# Mutating a minibinder against a tetratricopeptide repeat protein

The target is a tetratricopeptide repeat protein from Rhodobacterales.

Target sequence: MDGLIVGNRLLEAKQYELALDAFTRAAADQGMTGEIYAGIGAANLGLGRLGQAEKQLRKAIEFDNAAPETWNNLGMVLLDTGKLPEAIEILRRAFALSNGENDEIRDNLRLALAMQSETVYDPEIEKELDLVRSGQSLYRLRQMEP

Starting binder: PSDISVYEISPNENGNRRYQAIGNNYIVTINVPPDSDEIVDVDVEPLISPESVTEEAIRAAVEDAVEAWRRFKAAQ

The two are predicted to dock like this:
């Protein structure tokens, strides 16, 4: 069975060490590809090996066919390692690559932006964040009044 | 100036080309027809706390997004 397919199935089952073994065998058979870099990066992220995950995920996004999930995983590693401005930009691209249709990526982007507004510990900044809760608003240009 | 990144994304089911202008407070999706750059729809989604969402903030976000999109198109 193709080591890439097996590795991805093991990632879905959260068997990260086994996934890493499968991706390593796939690399031995077919060389390092974008999908293999992405798989190894995801497995290392699941194992909490953030330095290794970042290294592999950065390689993966150099490939033109990198999936939105790969960009999202890199964004999350960057959040966890305190590289907040870069994480936000990476998550923006992940969201756009998903055509704005991925709720998990949207939530991660929102988390990163909320963390940015709190990176300066300032009571005035916290006061601005303490606003009246309201529903999500959608506007269309044709529906806006002058 | 506002930090807005502009991306072309997949067309909708009507064939309209779509662009996302993603800033710090809002995602603005700009819809244009297949054969022109005339904006036919703009969708706005807040990214941070909705307590600060006002009609004025939404209009300002749309204006900023459209300007960013026009610069994006001009650079292509």
């Amino acid at each position: 069975m193709d080591g890439l397919i097996v590795g991805n199935r093991l990632l879905e089952a959260k068997q990260y060490e086994l996934a890493l073994d499968a991706f390593t065998r796939a690399a031995a058979d077919q060389g390092m590809t974008g999908e293999i870099y992405a798989g190894i990066g995801a497995a290392n992220l699941g194992l909490g090996r953030l330095g290794q995950a970042e290294k592999q995920l950065r390689k993966a996004i150099e490939f033109d066919n990198a999936a939105p999930e790969t960009w999202n995983n890199l964004g999350m590693v960057l959040l966890d390692t305190g590289k907040l401005p870069e994480a936000i930009e990476i998550l923006r691209r992940a969201f756009a690559l998903s055509n704005g249709e991925n709720d998990e990526i949207r939530d991660n982007l929102r988390l990163a932006l909320a963390m940015q507004s709190e990176t300066v510990y300032d009571p005035e900044i916290e006061k601005e964040l303490d606003l009246v809760r309201s529903g999500q608003s959608l506007y269309r240009l044709r529906q806006m009044e002058p | 100036p506002s930090d807005i990144s502009v991306y072309e994304i997949s067309p909708n089911e009507n064939g309209n080309r779509r662009y996302q202008a993603i800033g710090n407070n809002y995602i603005v999706t700009i819809n244009v027809p297949p054969d022109s750059d005339e904006i036919v729809d703009v969708d706005v989604e807040p990214l941070i706390s909705p307590e600060s969402v006002t009609e004025e903030a939404i209009r300002a976000a749309v204006e900023d997004a459209v300007e960013a999109w026009r610069r994006f198109k001009a650079a292509q």

All structures and outcomes here are computational predictions, not measurements.

## 1. Q20F

What happens when the binder's Gln20, on strand 2, becomes phenylalanine?

Result: Predicted affinity increases greatly. Gln20 only grazes the target's Phe95, Ala96, Asn99 and Gly100, whereas Phe20 packs against all four in a shifted pose. A flat, nonpolar ring probably suits this largely hydrophobic patch better than an amide. This variant becomes the parent, the design on which further mutations are made.

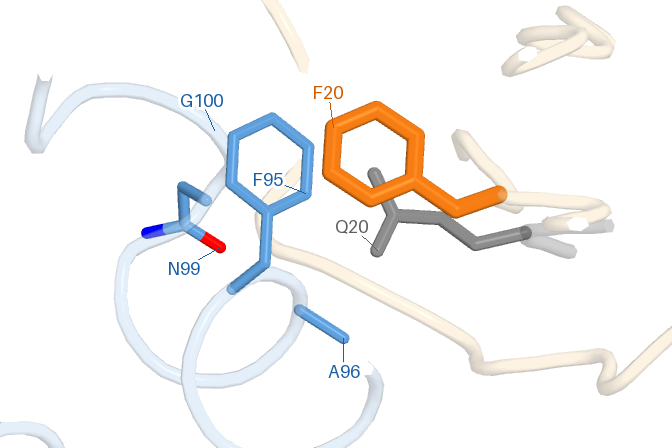
Q20F beside target Phe95, Ala96, Asn99 and Gly100, with the old side chain gray, the new one orange and target residues blue. Here and below, any dashes link polar atoms that lie close in one sampled model; a bond that most other predictions lack is treated as absent in the text.

## 2. S5K

How does lysine fare in place of Ser5, on strand 1?

Result: The variant ranks worse than the parent. Ser5 hydrogen-bonds to the target's Glu89 and Arg92, while lysine merely rests against them, and the binder's Gly23 loses its backbone hydrogen bond to Arg92. A long, positive side chain may crowd or repel that arginine.

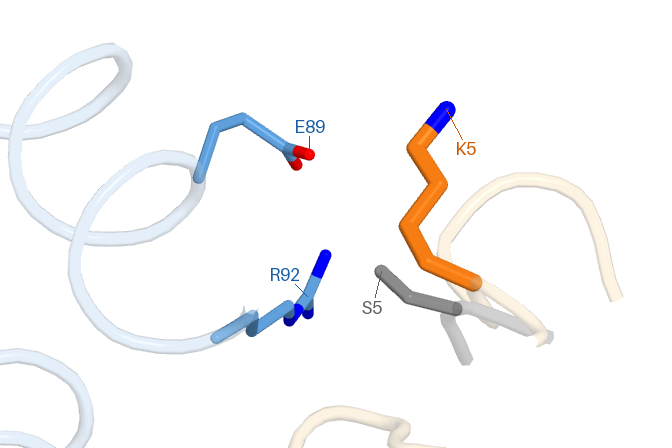
S5K with target Glu89 and Arg92.

## 3. E45L

What does leucine do at strand 4's Glu45?

Result: Predicted binding is sharply reduced. Glu45 forms salt bridges with the target's Arg106 and Arg110. Leucine cannot, and lies against target Arg133 instead as the pose shifts. New packing by the binder's Pro46 and Pro50 apparently cannot make up for the lost charge pairing.

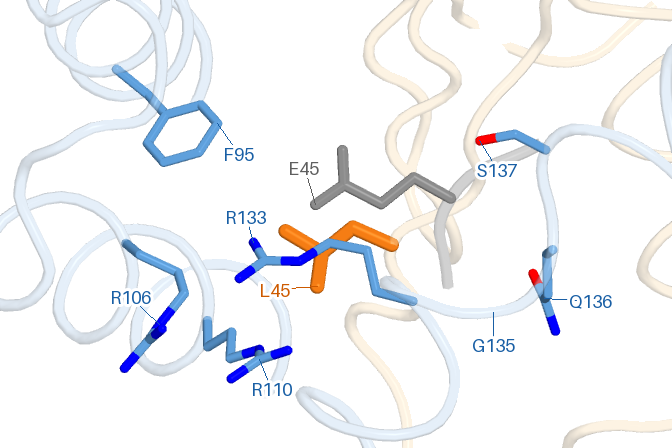
E45L among target residues including Arg106, Arg110 and Arg133.

## 4. N24G+I39A

What follows from shortening two binder loop residues, Asn24 and Ile39?

Result: The variant ranks far worse, and no reliable complex is predicted. In the parent, Asn24 hydrogen-bonds to the target's Arg92 and packs against Leu113, while Ile39 only brushes target Gln143. Losing Asn24 seems the likelier cause, but the mutations are not tested separately.

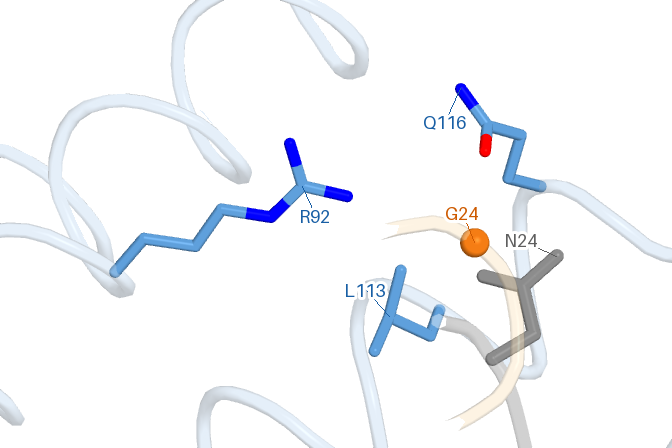
N24G with target Arg92, Leu113 and Gln116.

## 5. D41P+D43E

What if strand 4's Asp41 becomes proline and Asp43 becomes glutamate?

Result: Predicted binding is essentially unchanged. Both aspartates form salt bridges with the target's Arg140. In the shifted pose, Pro41 has no lasting contact and Glu43 only skims target Tyr139, suggesting that these bridges are dispensable. The parent is kept.

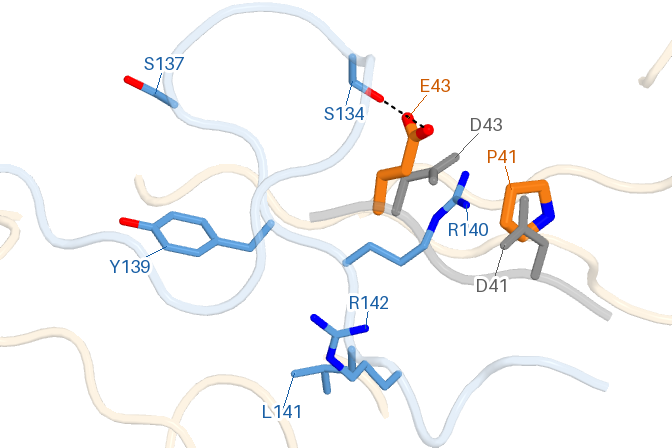
D41P+D43E near target Tyr139, Arg140 and Arg142.

## 6. I22E

How does glutamate compare with Ile22, on strand 2?

Result: Predicted affinity decreases steeply, and the binder cannot be placed with confidence. Ile22 packs against the target's Arg92. Although an acid might seem a natural partner, arginine also has a hydrocarbon stem, which a compact nonpolar side chain probably suits better.

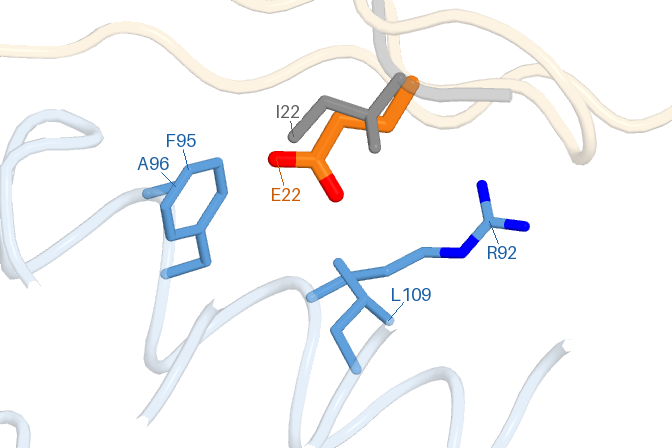
I22E with target Arg92, Phe95, Ala96 and Leu109.

## 7. G23V+V44L

What comes of enlarging the binder's loop residue Gly23 and strand 4's Val44?

Result: This variant is expected to be a much weaker binder, with no dependable pose. Both original residues hydrogen-bond through their backbones, Gly23 to the target's Arg92 and Val44 to target Ser137, Leu138 and Tyr139. Added bulk could disturb either close approach, and the two effects cannot be separated.

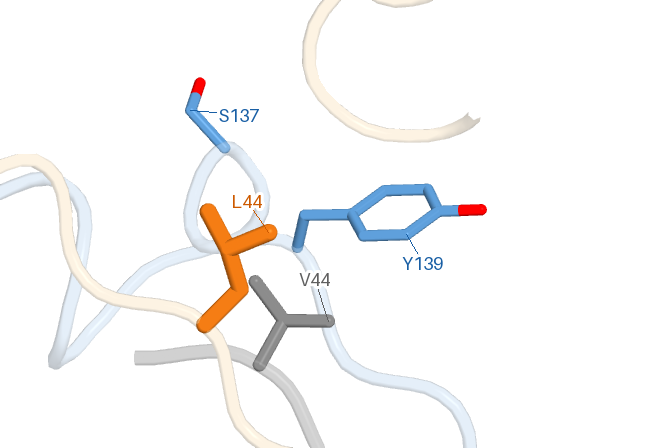
V44L with target Ser137 and Tyr139.

## 8. S5A+E51Y

How does alanine at Ser5 perform alongside tyrosine at the binder's loop residue Glu51?

Result: The variant ranks about level with the parent, which is retained. The pose shifts, and Ala5 makes only faint contact with the target's Glu89 and Arg92. Position 51 grazes target Glu128 either way. Unless the mutations offset each other, serine's hydrogen bonds are optional, and lysine's earlier penalty more likely reflects size or charge.

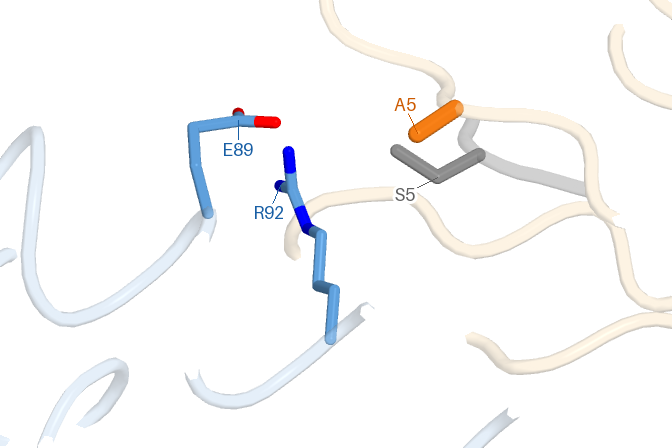
S5A with target Glu89 and Arg92.

## 9. E55I

What is the effect of isoleucine at Glu55, in the binder's helix?

Result: Predicted binding is reduced. The pose shifts, but neither residue touches the target consistently, so the contacts do not explain the loss.

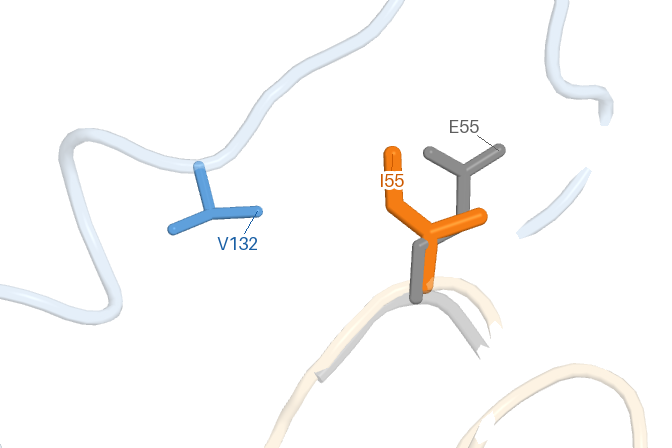
E55I near target Val132, with the old binder laid onto the new pose.

## 10. I27L+P50G

What happens with leucine at strand 3's Ile27 and glycine at the binder's loop residue Pro50?

Result: Predicted affinity increases. Leu27 packs against the target's Phe95, as isoleucine does, while Gly50 gives up proline's contact with target Val132.

As the pose shifts, the binder's Ile48 gains packing against target Leu113. Target Arg110 hydrogen-bonds to the backbone of binder Leu47 instead of Pro46, and loses its salt bridge with binder Glu45. A more flexible loop may settle better, though neither mutation can be credited alone. Both carry forward in the new parent.

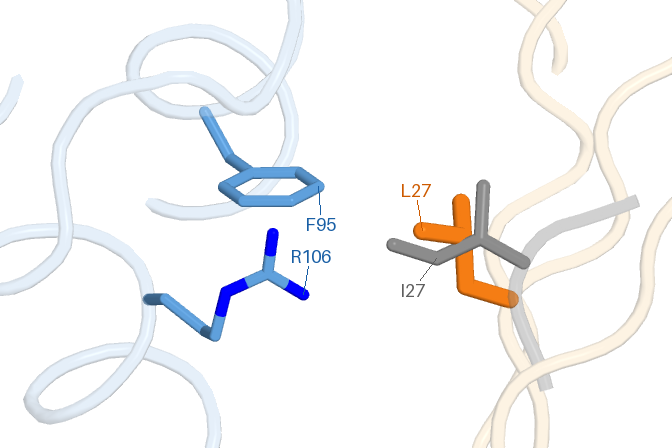
I27L with target Phe95 and Arg106.

## 11. Y7E

How does the binder respond to glutamate at Tyr7, on strand 1?

Result: It ranks far worse. Tyr7 lies against the target's Arg92, Arg93 and Ala96. Glutamate gains a salt bridge with Arg93 but no longer packs against Arg92, which also loses its hydrogen bond to the binder's Ser5 as the pose shifts. The ring's broad surface appears to be worth more than the charge pair.

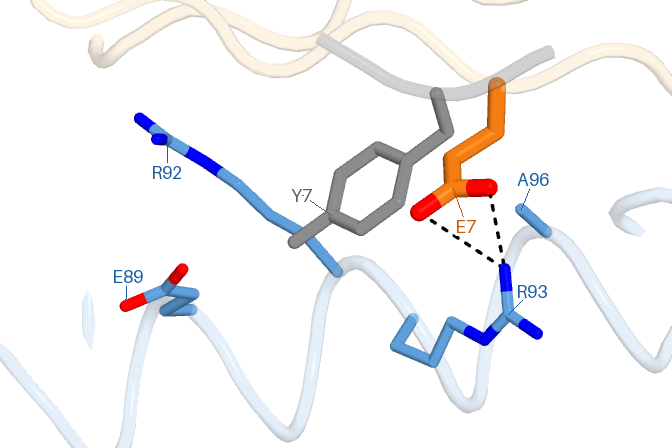
Y7E with target Glu89, Arg92, Arg93 and Ala96.

## 12. D43E

What does lengthening Asp43 to glutamate do on its own?

Result: Predicted affinity stays about the same, so the parent stands. Glu43 keeps the salt bridge with the target's Arg140 and adds packing against it in a shifted pose. Either acid seems to fit.

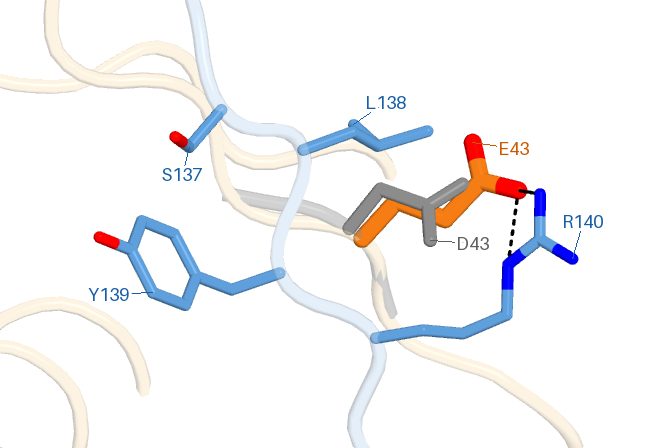
D43E with target Ser137, Leu138, Tyr139 and Arg140.

## 13. L47E

What if the binder's loop residue Leu47 becomes glutamate?

Result: A far weaker binder is expected, and no convincing pose emerges. Leu47 packs against the target's Leu113 while its backbone hydrogen-bonds to Arg110. Despite that nearby arginine, a charged side chain is probably a poor replacement in a leucine-to-leucine contact.

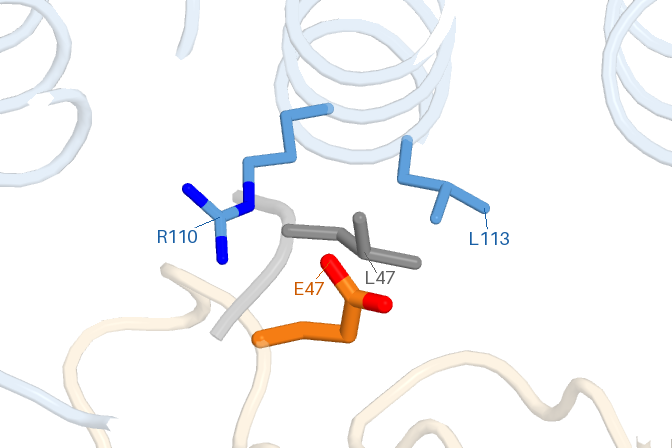
L47E with target Arg110 and Leu113.

## 14. F20W+D41E

How do tryptophan at Phe20 and glutamate at Asp41 fare together?

Result: Predicted binding is greatly reduced, with the binder's placement left uncertain. Phe20 covers the target's patch around Phe95 and Ala96, whereas Asp41 only brushes target Arg140 and Arg142 in this parent. Tryptophan may be too large for the patch, but a contribution from Glu41 cannot be excluded.

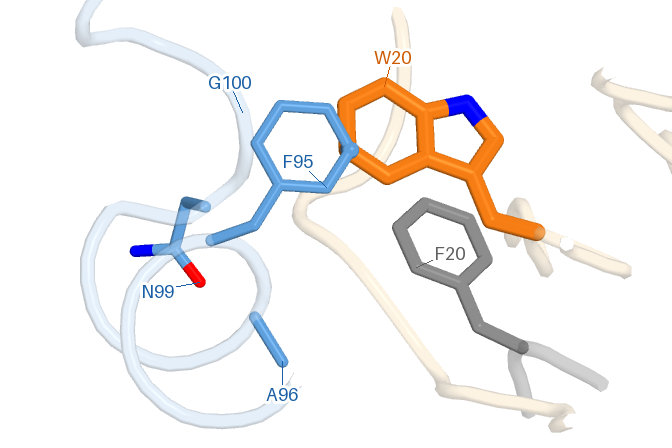
F20W with target Phe95, Ala96, Asn99 and Gly100.

## 15. D41Y

What does tyrosine bring to position 41 of strand 4?

Result: The variant ranks worse. Tyr41 packs against the target's Arg140 and Arg142, which aspartate hardly reaches, and the binder's Val42 gains contact with target Leu141. These contacts do not explain the decline, and lost charge is a doubtful reason because the earlier Pro41 variant holds level.

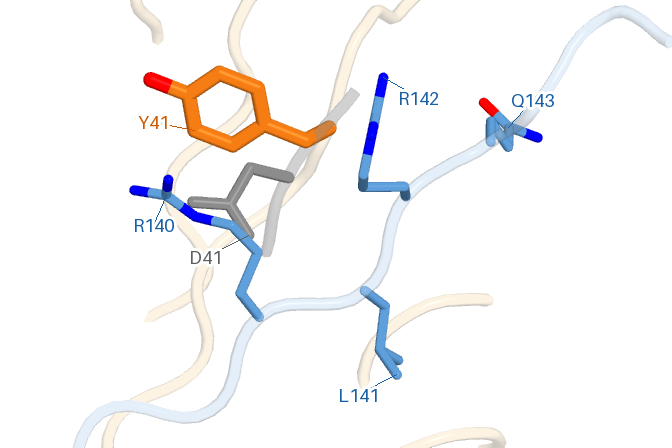
D41Y with target Arg140, Leu141, Arg142 and Gln143.

## 16. I22Y

How does tyrosine compare with Ile22?

Result: Predicted affinity decreases markedly. Tyr22 still packs against the target's Arg92 and hydrogen-bonds to its backbone. However, the pose shifts, and Arg92 loses its salt bridge and hydrogen bond with the binder's Asp3, along with its hydrogen bond to binder Ser5. The larger ring probably disrupts this network.

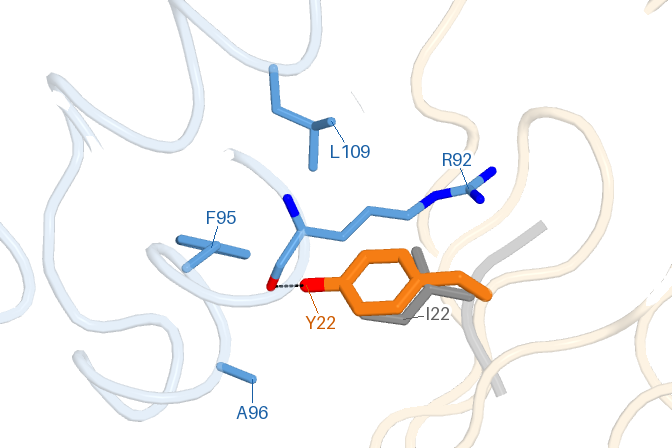
I22Y with target Arg92, Phe95, Ala96 and Leu109.

## The best design

Q20F+I27L+P50G ranks best overall and far better than the start, with a confidently predicted interface.

Final binder: PSDISVYEISPNENGNRRYFAIGNNYLVTINVPPDSDEIVDVDVEPLISGESVTEEAIRAAVEDAVEAWRRFKAAQ

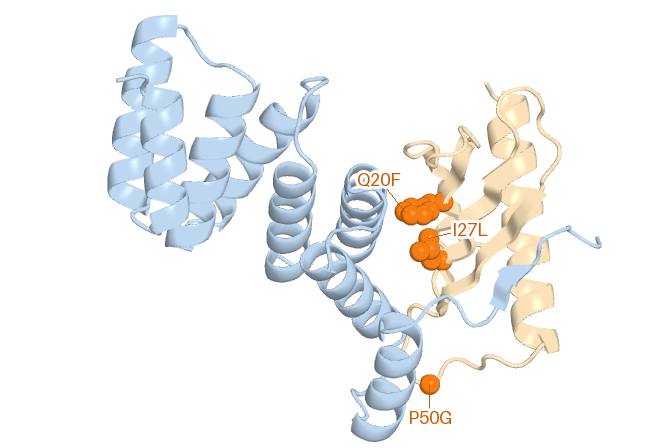
The final complex, with the target pale blue, the binder pale orange and side chains that differ from the start as orange spheres.

## What does this target want from a binder?

The predictions favor nonpolar packing on the target's helices: phenylalanine at binder position 20 against Phe95 and Ala96, leucine at 27 against Phe95, and leucine at 47 against Leu113. Leu27 is favored in combination with Gly50.

Target Arg92 is a hub. The best design surrounds it with aromatic Tyr7, compact Ile22, acidic Asp3, a small residue at 5, and Gly23 and Asn24 in the loop. On strand 4, the predictions favor glutamate at 45, facing target Arg106, while position 43 accepts either acid.

They disfavor acids at binder positions 7, 22 and 47, even with target arginines nearby, as well as lysine at 5, tyrosine at 22 or 41, leucine at 45 and isoleucine at 55. Tryptophan at 20, glycine at 24 and added bulk at 23 or 44 are also suspect, though each is tested only alongside another mutation.